# Nanobody edits against a glutaredoxin domain-containing protein

The target was a glutaredoxin domain-containing protein from the Microgenomates group.

Target sequence: MVTIYQGEWCPYCKHVRDWIAENLNDIPLVFISVPHDRSERIKLKEISGQVFVPTLIDEETKTIIPDDDDKIIEYLSKKFRDKSPESRDKEFKEGDSRSIT

Starting nanobody, numbered sequentially: QVQLQESGGGLVQAGGSLRLSCAASGTIDDIVEMGWYRQAPGKERELVAGILDSDYTRYADSVKSRFTISRDNAKNTVYLQMNSLKPEDTAVYYCAARRFGSPGFDYWGQGTQVTVSS

Predicted structure:
């Protein structure tokens, strides 16, 4: 199970959410919204040792990626998309459906 | 059951360098983070540096840019490179390991003395 601690107001969190919406299909992910007040992010601090977002937790691989939207995206791509160049070509094929203009 | 063995402590002049090592053995598959704490006389133990299995590192503000934590490829040995040492870095340095899902560090080494003379 992959869990992402995030906030709706956070532009780096939005970057991760937008990438997921554009690149992953039917992947069960858990999003946990954190309080605005960093001192109230108790569980995030316990599991990751810090309070910044976005933070990825993967229980299957025992992975913690704190506070780095680009690294989180890279991890998700490798875990769910990046098995071969052919997998990436399927993604471009979906984009090519826009050629009906 | 995780055992932590520290080495590399000693006496050094201010401005000098030391490299601490910590070897982990036992059931280390659950370890998500290894790191270093220190305790000076009359002070509480404080986190110096930590490294996650994902290679994310964290440092106390007092040692940023002077200390570097690193790990070997097998993920069973952690190093603390300590440069530009100051007398206030004098402490017992403890290796520590944290299990995935634990709120704190679960395993501790015996400690190694670092003494920085002026």
């Amino acid at each position: 199970m992959v869990t992402i601690y995030q906030g709706e107001w956070c532009p780096y969190c939005k970057h991760v959410r937008d990438w997921i919406a554009e690149n992953l299909n039917d992947i069960p992910l858990v999003f946990i919204s954190v309080p605005h007040d960093r001192s109230e992010r108790i569980k995030l601090k316990e599991i990751s040792g810090q309070v910044f977002v976005p933070t990825l937790i993967d229980e299957e691989t025992k992975t913690i990626i704190p506070d780095d939207d680009d690294k989180i995206i890279e991890y998700l791509s490798k875990k769910f998309r990046d098995k071969s160049p052919e997998s990436r070509d399927k993604e471009f094929k979906e984009g090519d459906s826009r050629s009906i203009t | 059951q995780v055992q932590l063995q520290e080495s590399g402590g000693g006496l050094v002049q201010a401005g000098g360098s030391l490299r601490l090592s910590c070897a982990a053995s036992g059931t280390i598959d659950d370890i998500v983070e290894m790191g270093w704490y220190r305790q000076a006389p009359g002070k509480e133990r404080e986190l110096v540096a930590g490294i996650l299995d994902s290679d994310y590192t964290r440092y106390a503000d007092s040692v940023k840019s002077r200390f570097t934590i690193s790990r070997d490829n097998a993920k069973n040995t952690v190093y603390l490179q300590m440069n530009s040492l100051k007398p206030e870095d004098t402490a017992v340095y403890y290796c520590a390991a944290r299990r995935f899902g634990s709120p704190g560090f679960d395993y501790w080494g015996q400690g190694t003395q670092v003494t920085v003379s002026s």

All structures and binding effects were predicted rather than measured.

## 1. D30N, R98P and F100L

The starting nanobody, the initial reference, had no reliable pose on the target. It received D30N in CDR1 and R98P and F100L in CDR3. The computed outcome was negative for binding. This design also lacked a reliable pose, so contacts could not explain the decline.

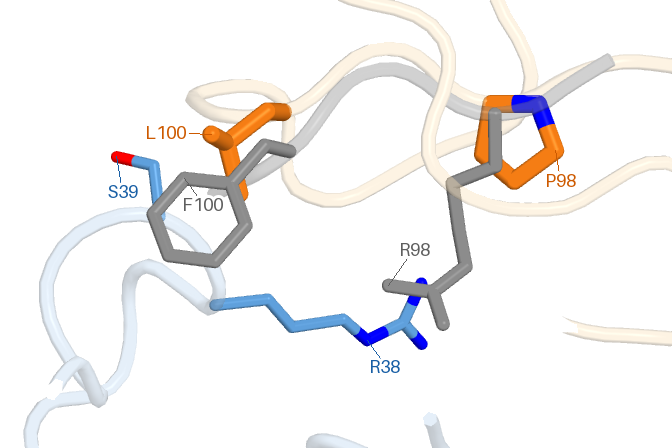
Binder edits F100L and R98P near target R38 and S39, with the old binder laid onto the new pose (old side chains gray, new ones orange, target residues blue). The close-ups each come from a single predicted structure, whose polar contacts are dashed; a bond that most other predictions lack is treated as absent in the text.

## 2. S54A, R58Q and F100M

S54A and R58Q removed a hydroxyl and a charge from CDR2, while F100M removed a ring from CDR3. None of the original residues had assignable contacts. This variant of the reference was a weaker predicted binder. Its placement remained uncertain, and no single edit could be blamed.

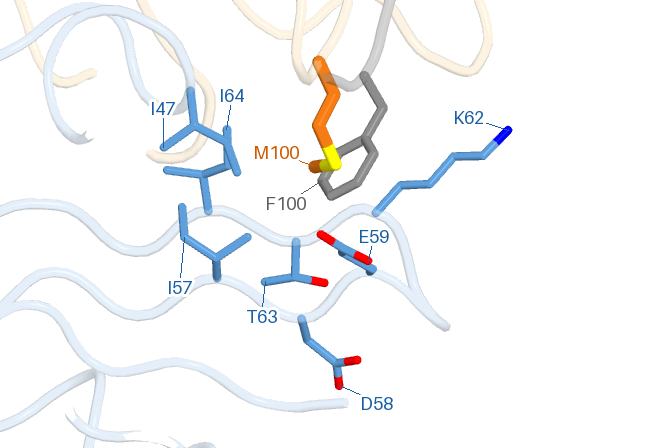
Binder edit F100M with target I47 and I57, D58, E59, K62, T63 and I64.

## 3. S54Y

S54Y replaced a small CDR2 serine, whose partners were undefined, with a bulky aromatic residue. Relative to the reference, modelled binding persisted essentially unchanged. No dependable pose emerged, and the starting design remained the reference.

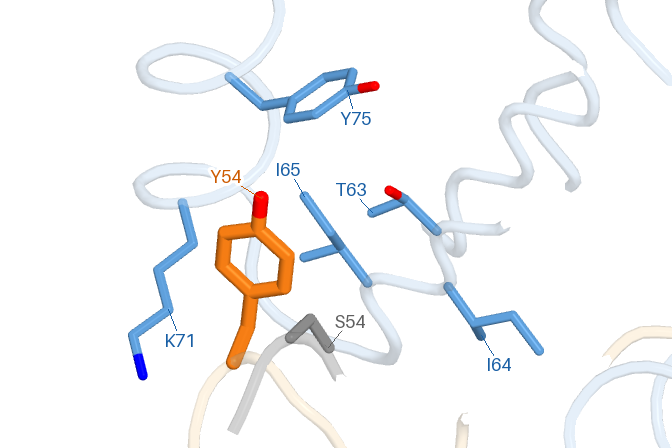
Binder edit S54Y with target T63, I64, I65, K71 and Y75.

## 4. Y56M

Y56M exchanged a CDR2 tyrosine, also without established contacts, for flexible methionine. Computed against the reference, the edit was negative for binding. Neither design docked reliably, leaving the cause unresolved.

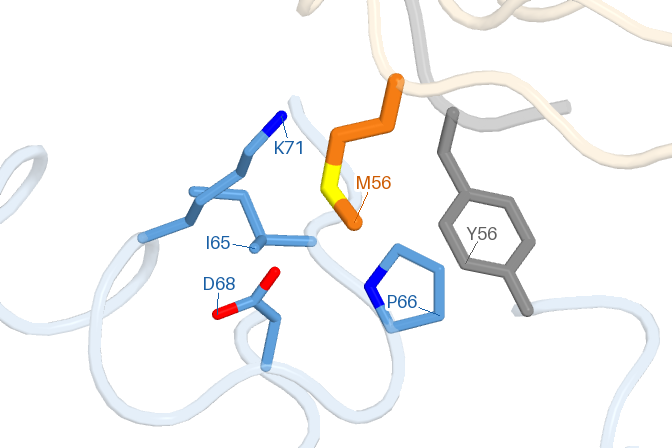
Binder edit Y56M with target I65, P66, D68 and K71.

## 5. Y56W

Y56W replaced the same tyrosine with tryptophan. The variant was a stronger predicted binder and became the reference. It adopted a defined pose, with W56 resting against target Q50 and P66. Aromatic faces pair well with proline rings, and the broad indole probably covered this patch better than tyrosine or methionine could.

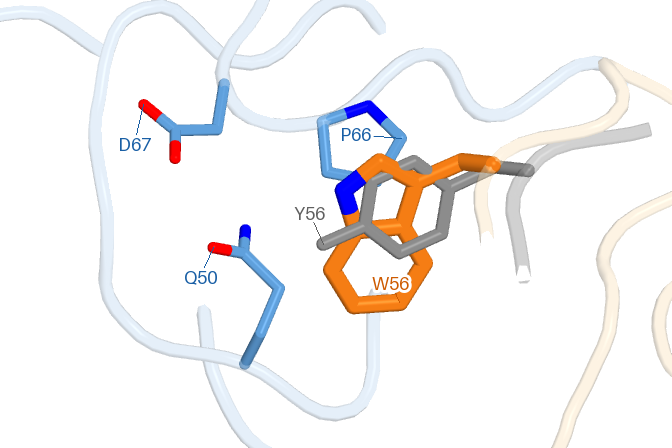
Binder edit Y56W with target Q50, P66 and D67.

## 6. R98T

R98T put threonine in place of a CDR3 arginine that hydrogen-bonded to the backbone of target I47, a helical residue. Relative to the reference, predicted binding deteriorated sharply. The defined pose disappeared, plausibly because threonine was too short to reach that backbone.

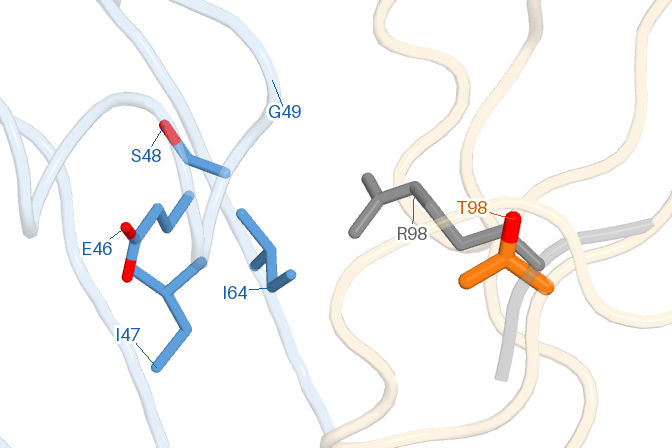
Binder edit R98T, laid onto the reference pose, with target E46, I47, S48 and G49.

## 7. D30Y, D53Q and S54D

This design combined D30Y in CDR1 with D53Q and S54D in CDR2. Binder D30 had leaned on target K62, and D53 had no consistent partner. Binder S54 had hydrogen-bonded to the backbone of target I64 and, through its own backbone, to target K71.

The computed outcome was strongly negative for binding, and no reliable pose remained. Aspartate may have been a poor substitute for serine's hydrogen-bond-donating hydroxyl, but the edits were not separated.

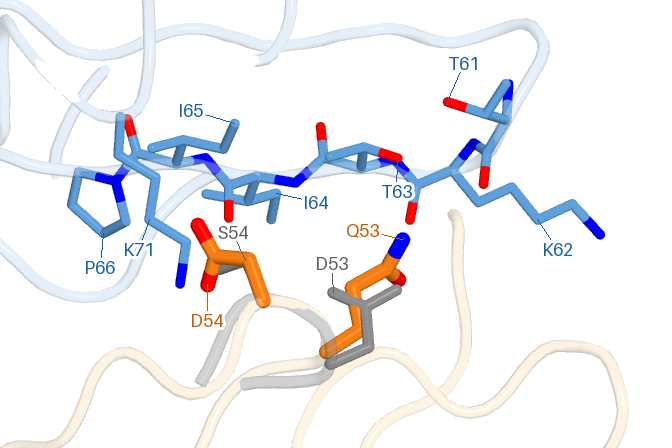
Binder edits S54D and D53Q, laid onto the reference pose, with target K62, I64 and K71.

## 8. R98H

R98H substituted histidine for the arginine bonded to the backbone of target I47. As a variant of the reference, it was a much weaker predicted binder, and its position on the target became uncertain. Histidine can donate a hydrogen bond but, like threonine, probably lacked the reach needed here.

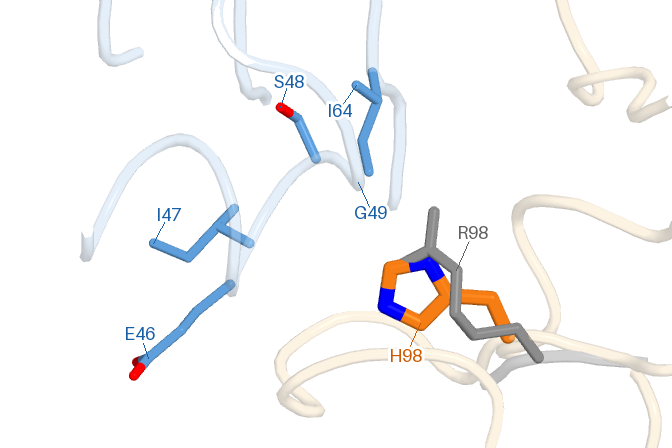
Binder edit R98H with target E46, I47, S48, G49 and I64.

## 9. D53Q, G101K and G104I

D53Q in CDR2 accompanied G101K and G104I in CDR3. None of the replaced residues had touched the target consistently. Relative to the reference, modelled binding improved, and all three edits were carried forward.

K101 lay against target loop residue E59 and formed a salt bridge with it, whereas binder Q53 and I104 found no lasting partners. The charge pair was a plausible source of the gain, although it was not isolated. The presence of D53Q here also suggested that it was not the main problem in design 7.

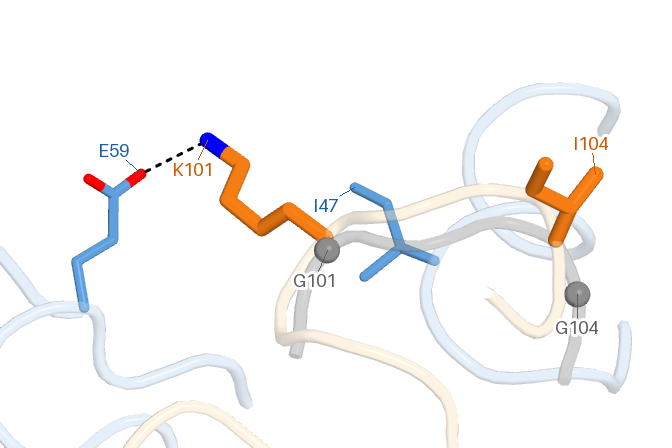
Binder edits G101K and G104I with target I47 and E59.

## 10. D29L, V32A and W56P

D29L and V32A altered CDR1 residues that had grazed target K62 and pressed against target I64, respectively. W56P replaced the indole lying on target Q50 and P66. Computed against the reference, the combination was strongly negative for binding. The design no longer docked reliably. Lost nonpolar surface and proline's constraint on the CDR2 backbone could both have contributed.

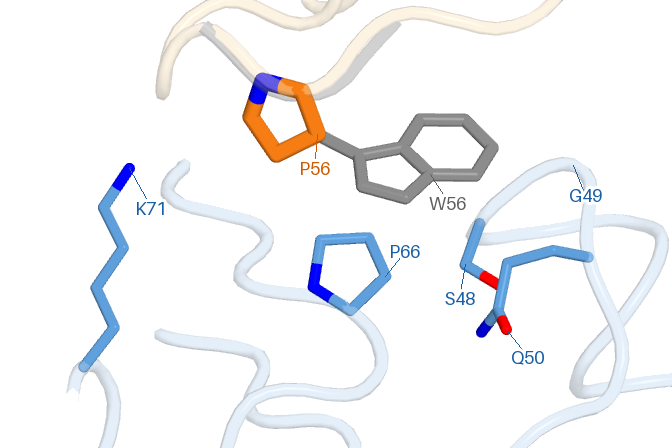
Binder edit W56P, laid onto the reference pose, with target Q50, P66 and K71.

## 11. D30E, W56L and F100H

D30E lengthened an acidic side chain salt-bridged to target K62, and W56L replaced the indole on target Q50 and P66. F100H changed a ring nestled against target I57, E59, K62 and I64. The variant was a far weaker predicted binder, with no dependable pose. Leucine's smaller surface and histidine's polarity beside two isoleucines were possible causes, but their shares were unknown.

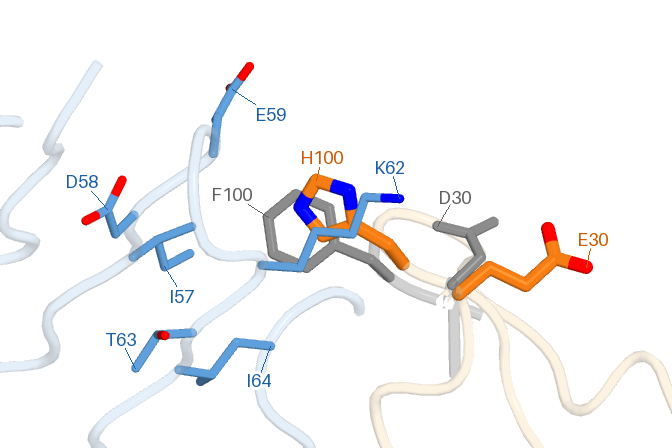
Binder edits F100H and D30E, laid onto the reference pose, with target I57, E59, K62 and I64.

## 12. Q53D, W56Y and K101G

Q53D, W56Y and K101G restored starting residues, leaving only G104I. In the reference, Q53 had no regular partner, W56 contacted target Q50 and P66, and K101 paired with target E59. Predicted binding deteriorated greatly.

Y56 still met target Q50 and P66, and binder D30 gained packing against target K62, but binder D53 and G101 made no stable contacts. The missing salt bridge and smaller ring offered a likely explanation. I104 alone did not sustain the earlier gains.

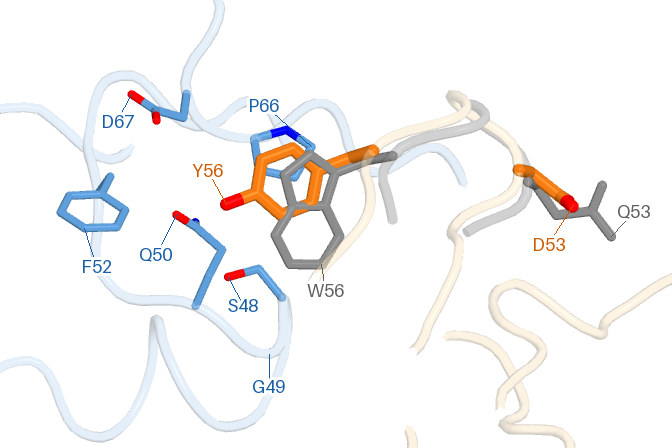
Binder edits W56Y and Q53D with target Q50, F52, P66 and D67.

## 13. L52I

L52I moved the branch point of a CDR2 side chain that sat against target strand residues I64 and P66. The computed effect on binding was strongly negative. I52 kept contact with target P66 but lost I64, while binder K101 gained contact with target I47. Branching nearer the backbone probably left too little bulk at the tip to span both strand residues.

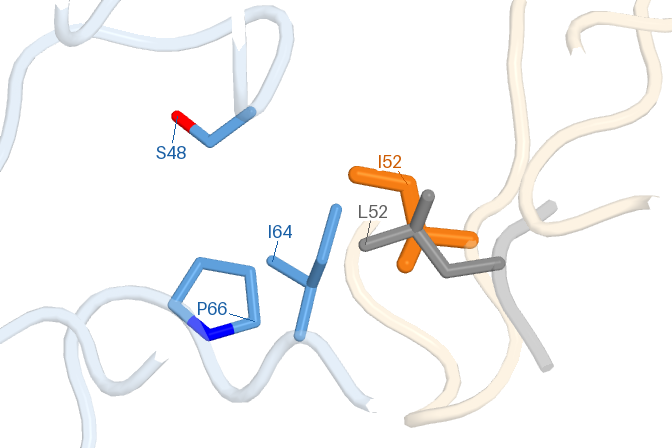
Binder edit L52I with target S48, I64 and P66.

## 14. L52Y

L52Y replaced the same leucine, lying against target I64 and P66, with tyrosine. This variant was a much stronger predicted binder and became the reference.

Y52 kept both contacts and added a hydrogen bond to the backbone of target S48. Binder W56 gained packing against target F52 and D67, plus a hydrogen bond to D67. Meanwhile, binder D30 lost its salt bridge to target K62, and binder S54 and R98 lost their hydrogen bonds to the backbones of target I64 and I47. Tyrosine apparently suited the site because its ring covered the nonpolar strand while its hydroxyl reached the helix, perhaps reseating the binder.

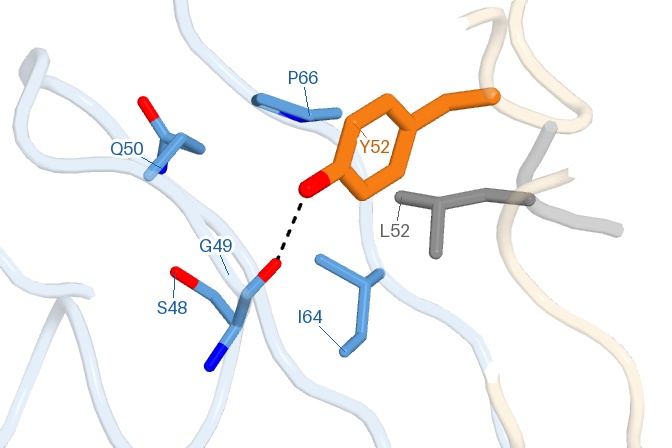
Binder edit L52Y with target S48, G49, Q50, I64 and P66.

## 15. Y52R

Y52R put arginine in place of the tyrosine that bridged target S48, I64 and P66. Relative to the reference, modelled binding deteriorated severely, and the pose became unreliable. Although arginine can donate hydrogen bonds, its charged, flexible side chain was probably a poor match for the nonpolar strand surface.

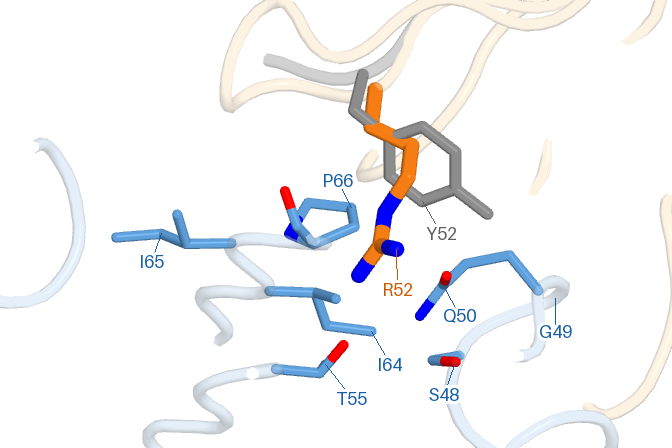
Binder edit Y52R, laid onto the reference pose, with target S48, I64 and P66.

## 16. F100Y

F100Y added a hydroxyl to the CDR3 ring that contacted target I57, D58, E59, K62, T63 and I64. Computed against the reference, the outcome was negative for binding. Y100 retained only target I57, K62 and I64, and binder V32 lost its packing against target I64. The hydroxyl may have displaced a closely fitted ring.

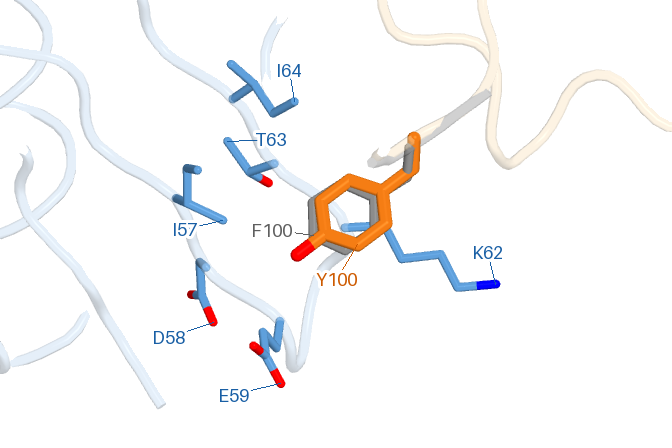
Binder edit F100Y with target I57, D58, E59, K62, T63 and I64.

## 17. S102N

S102N enlarged a CDR3 serine that only brushed target E46 and I47. The variant was a weaker predicted binder than the reference. N102 kept a faint contact with target E46 alone, and binder R98 gained a hydrogen bond to the backbone of target S48. These changes did not clearly explain the decline.

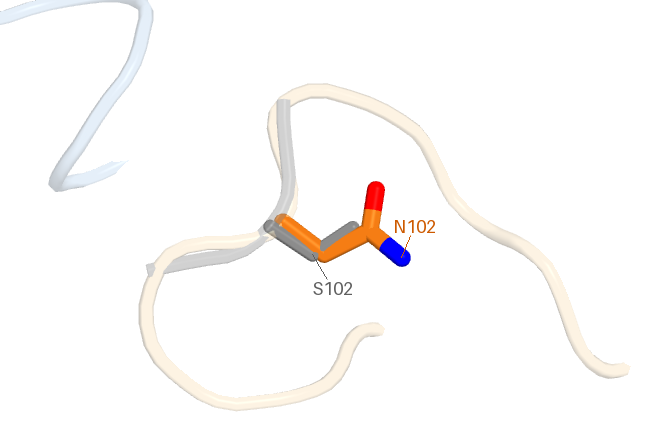
Binder edit S102N, with no target residue close enough to be drawn.

## 18. V32A

V32A shortened the CDR1 valine that rested against target I64. Relative to the reference, predicted binding deteriorated steeply. A32 only skimmed that isoleucine, suggesting that valine's methyl groups completed the hydrophobic packing around it.

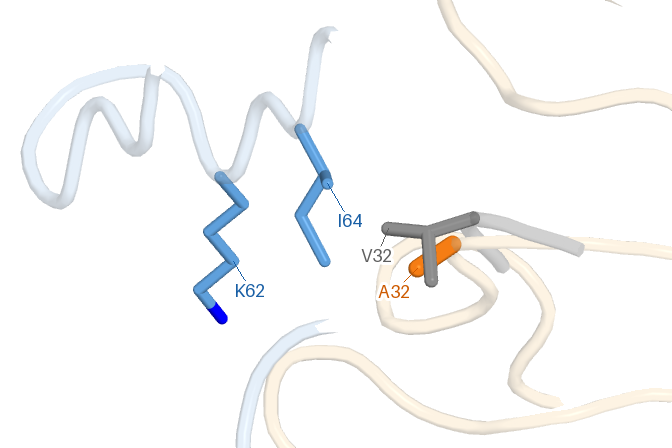
Binder edit V32A with target K62 and I64.

## Final design and target preferences

Design 14 was the best overall, with far better predicted binding than the start and a confidently modelled interface. It carried L52Y, D53Q, Y56W, G101K and G104I.

Final sequence: QVQLQESGGGLVQAGGSLRLSCAASGTIDDIVEMGWYRQAPGKERELVAGIYQSDWTRYADSVKSRFTISRDNAKNTVYLQMNSLKPEDTAVYYCAARRFKSPIFDYWGQGTQVTVSS

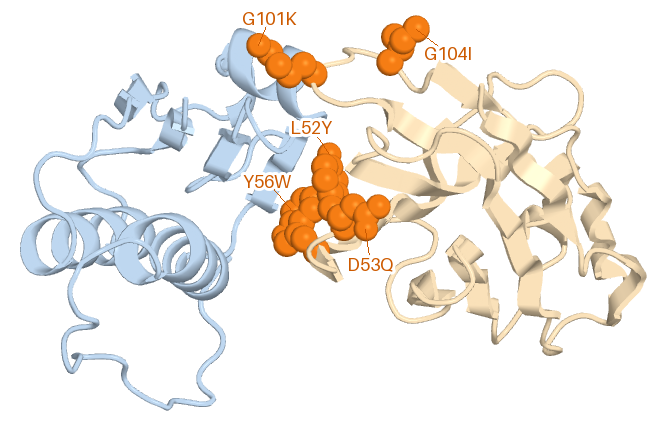
The whole final complex, with the target pale blue, the binder pale orange and side chains that differ from the start as orange spheres.

The predictions favored close hydrophobic and aromatic packing around target I64 and P66. On the binder, this meant valine at 32, tyrosine at 52 to cover the strand and bond to target S48, and tryptophan at 56 to span target Q50, F52, P66 and D67. Phenylalanine at 100 fitted the strands flanking target E59.

Polar contacts bordered this core. Binder K101 paired with target E59, supporting a positive charge there, although that edit was never tested alone. Binder R58 bonded to the backbone of target G49, and binder S54 touched target I65 while its backbone bonded to target K71. Binder P103 added packing against target E46.

The predictions disfavored alanine at binder position 32, isoleucine or arginine at 52, nonaromatic residues at 56, an added hydroxyl at 100 and asparagine at 102. They also argued against shortening R98, although that was tested only before its bond to target I47 was lost. Above all, they favored preserving side-chain shape around target I64, where even conservative edits were costly.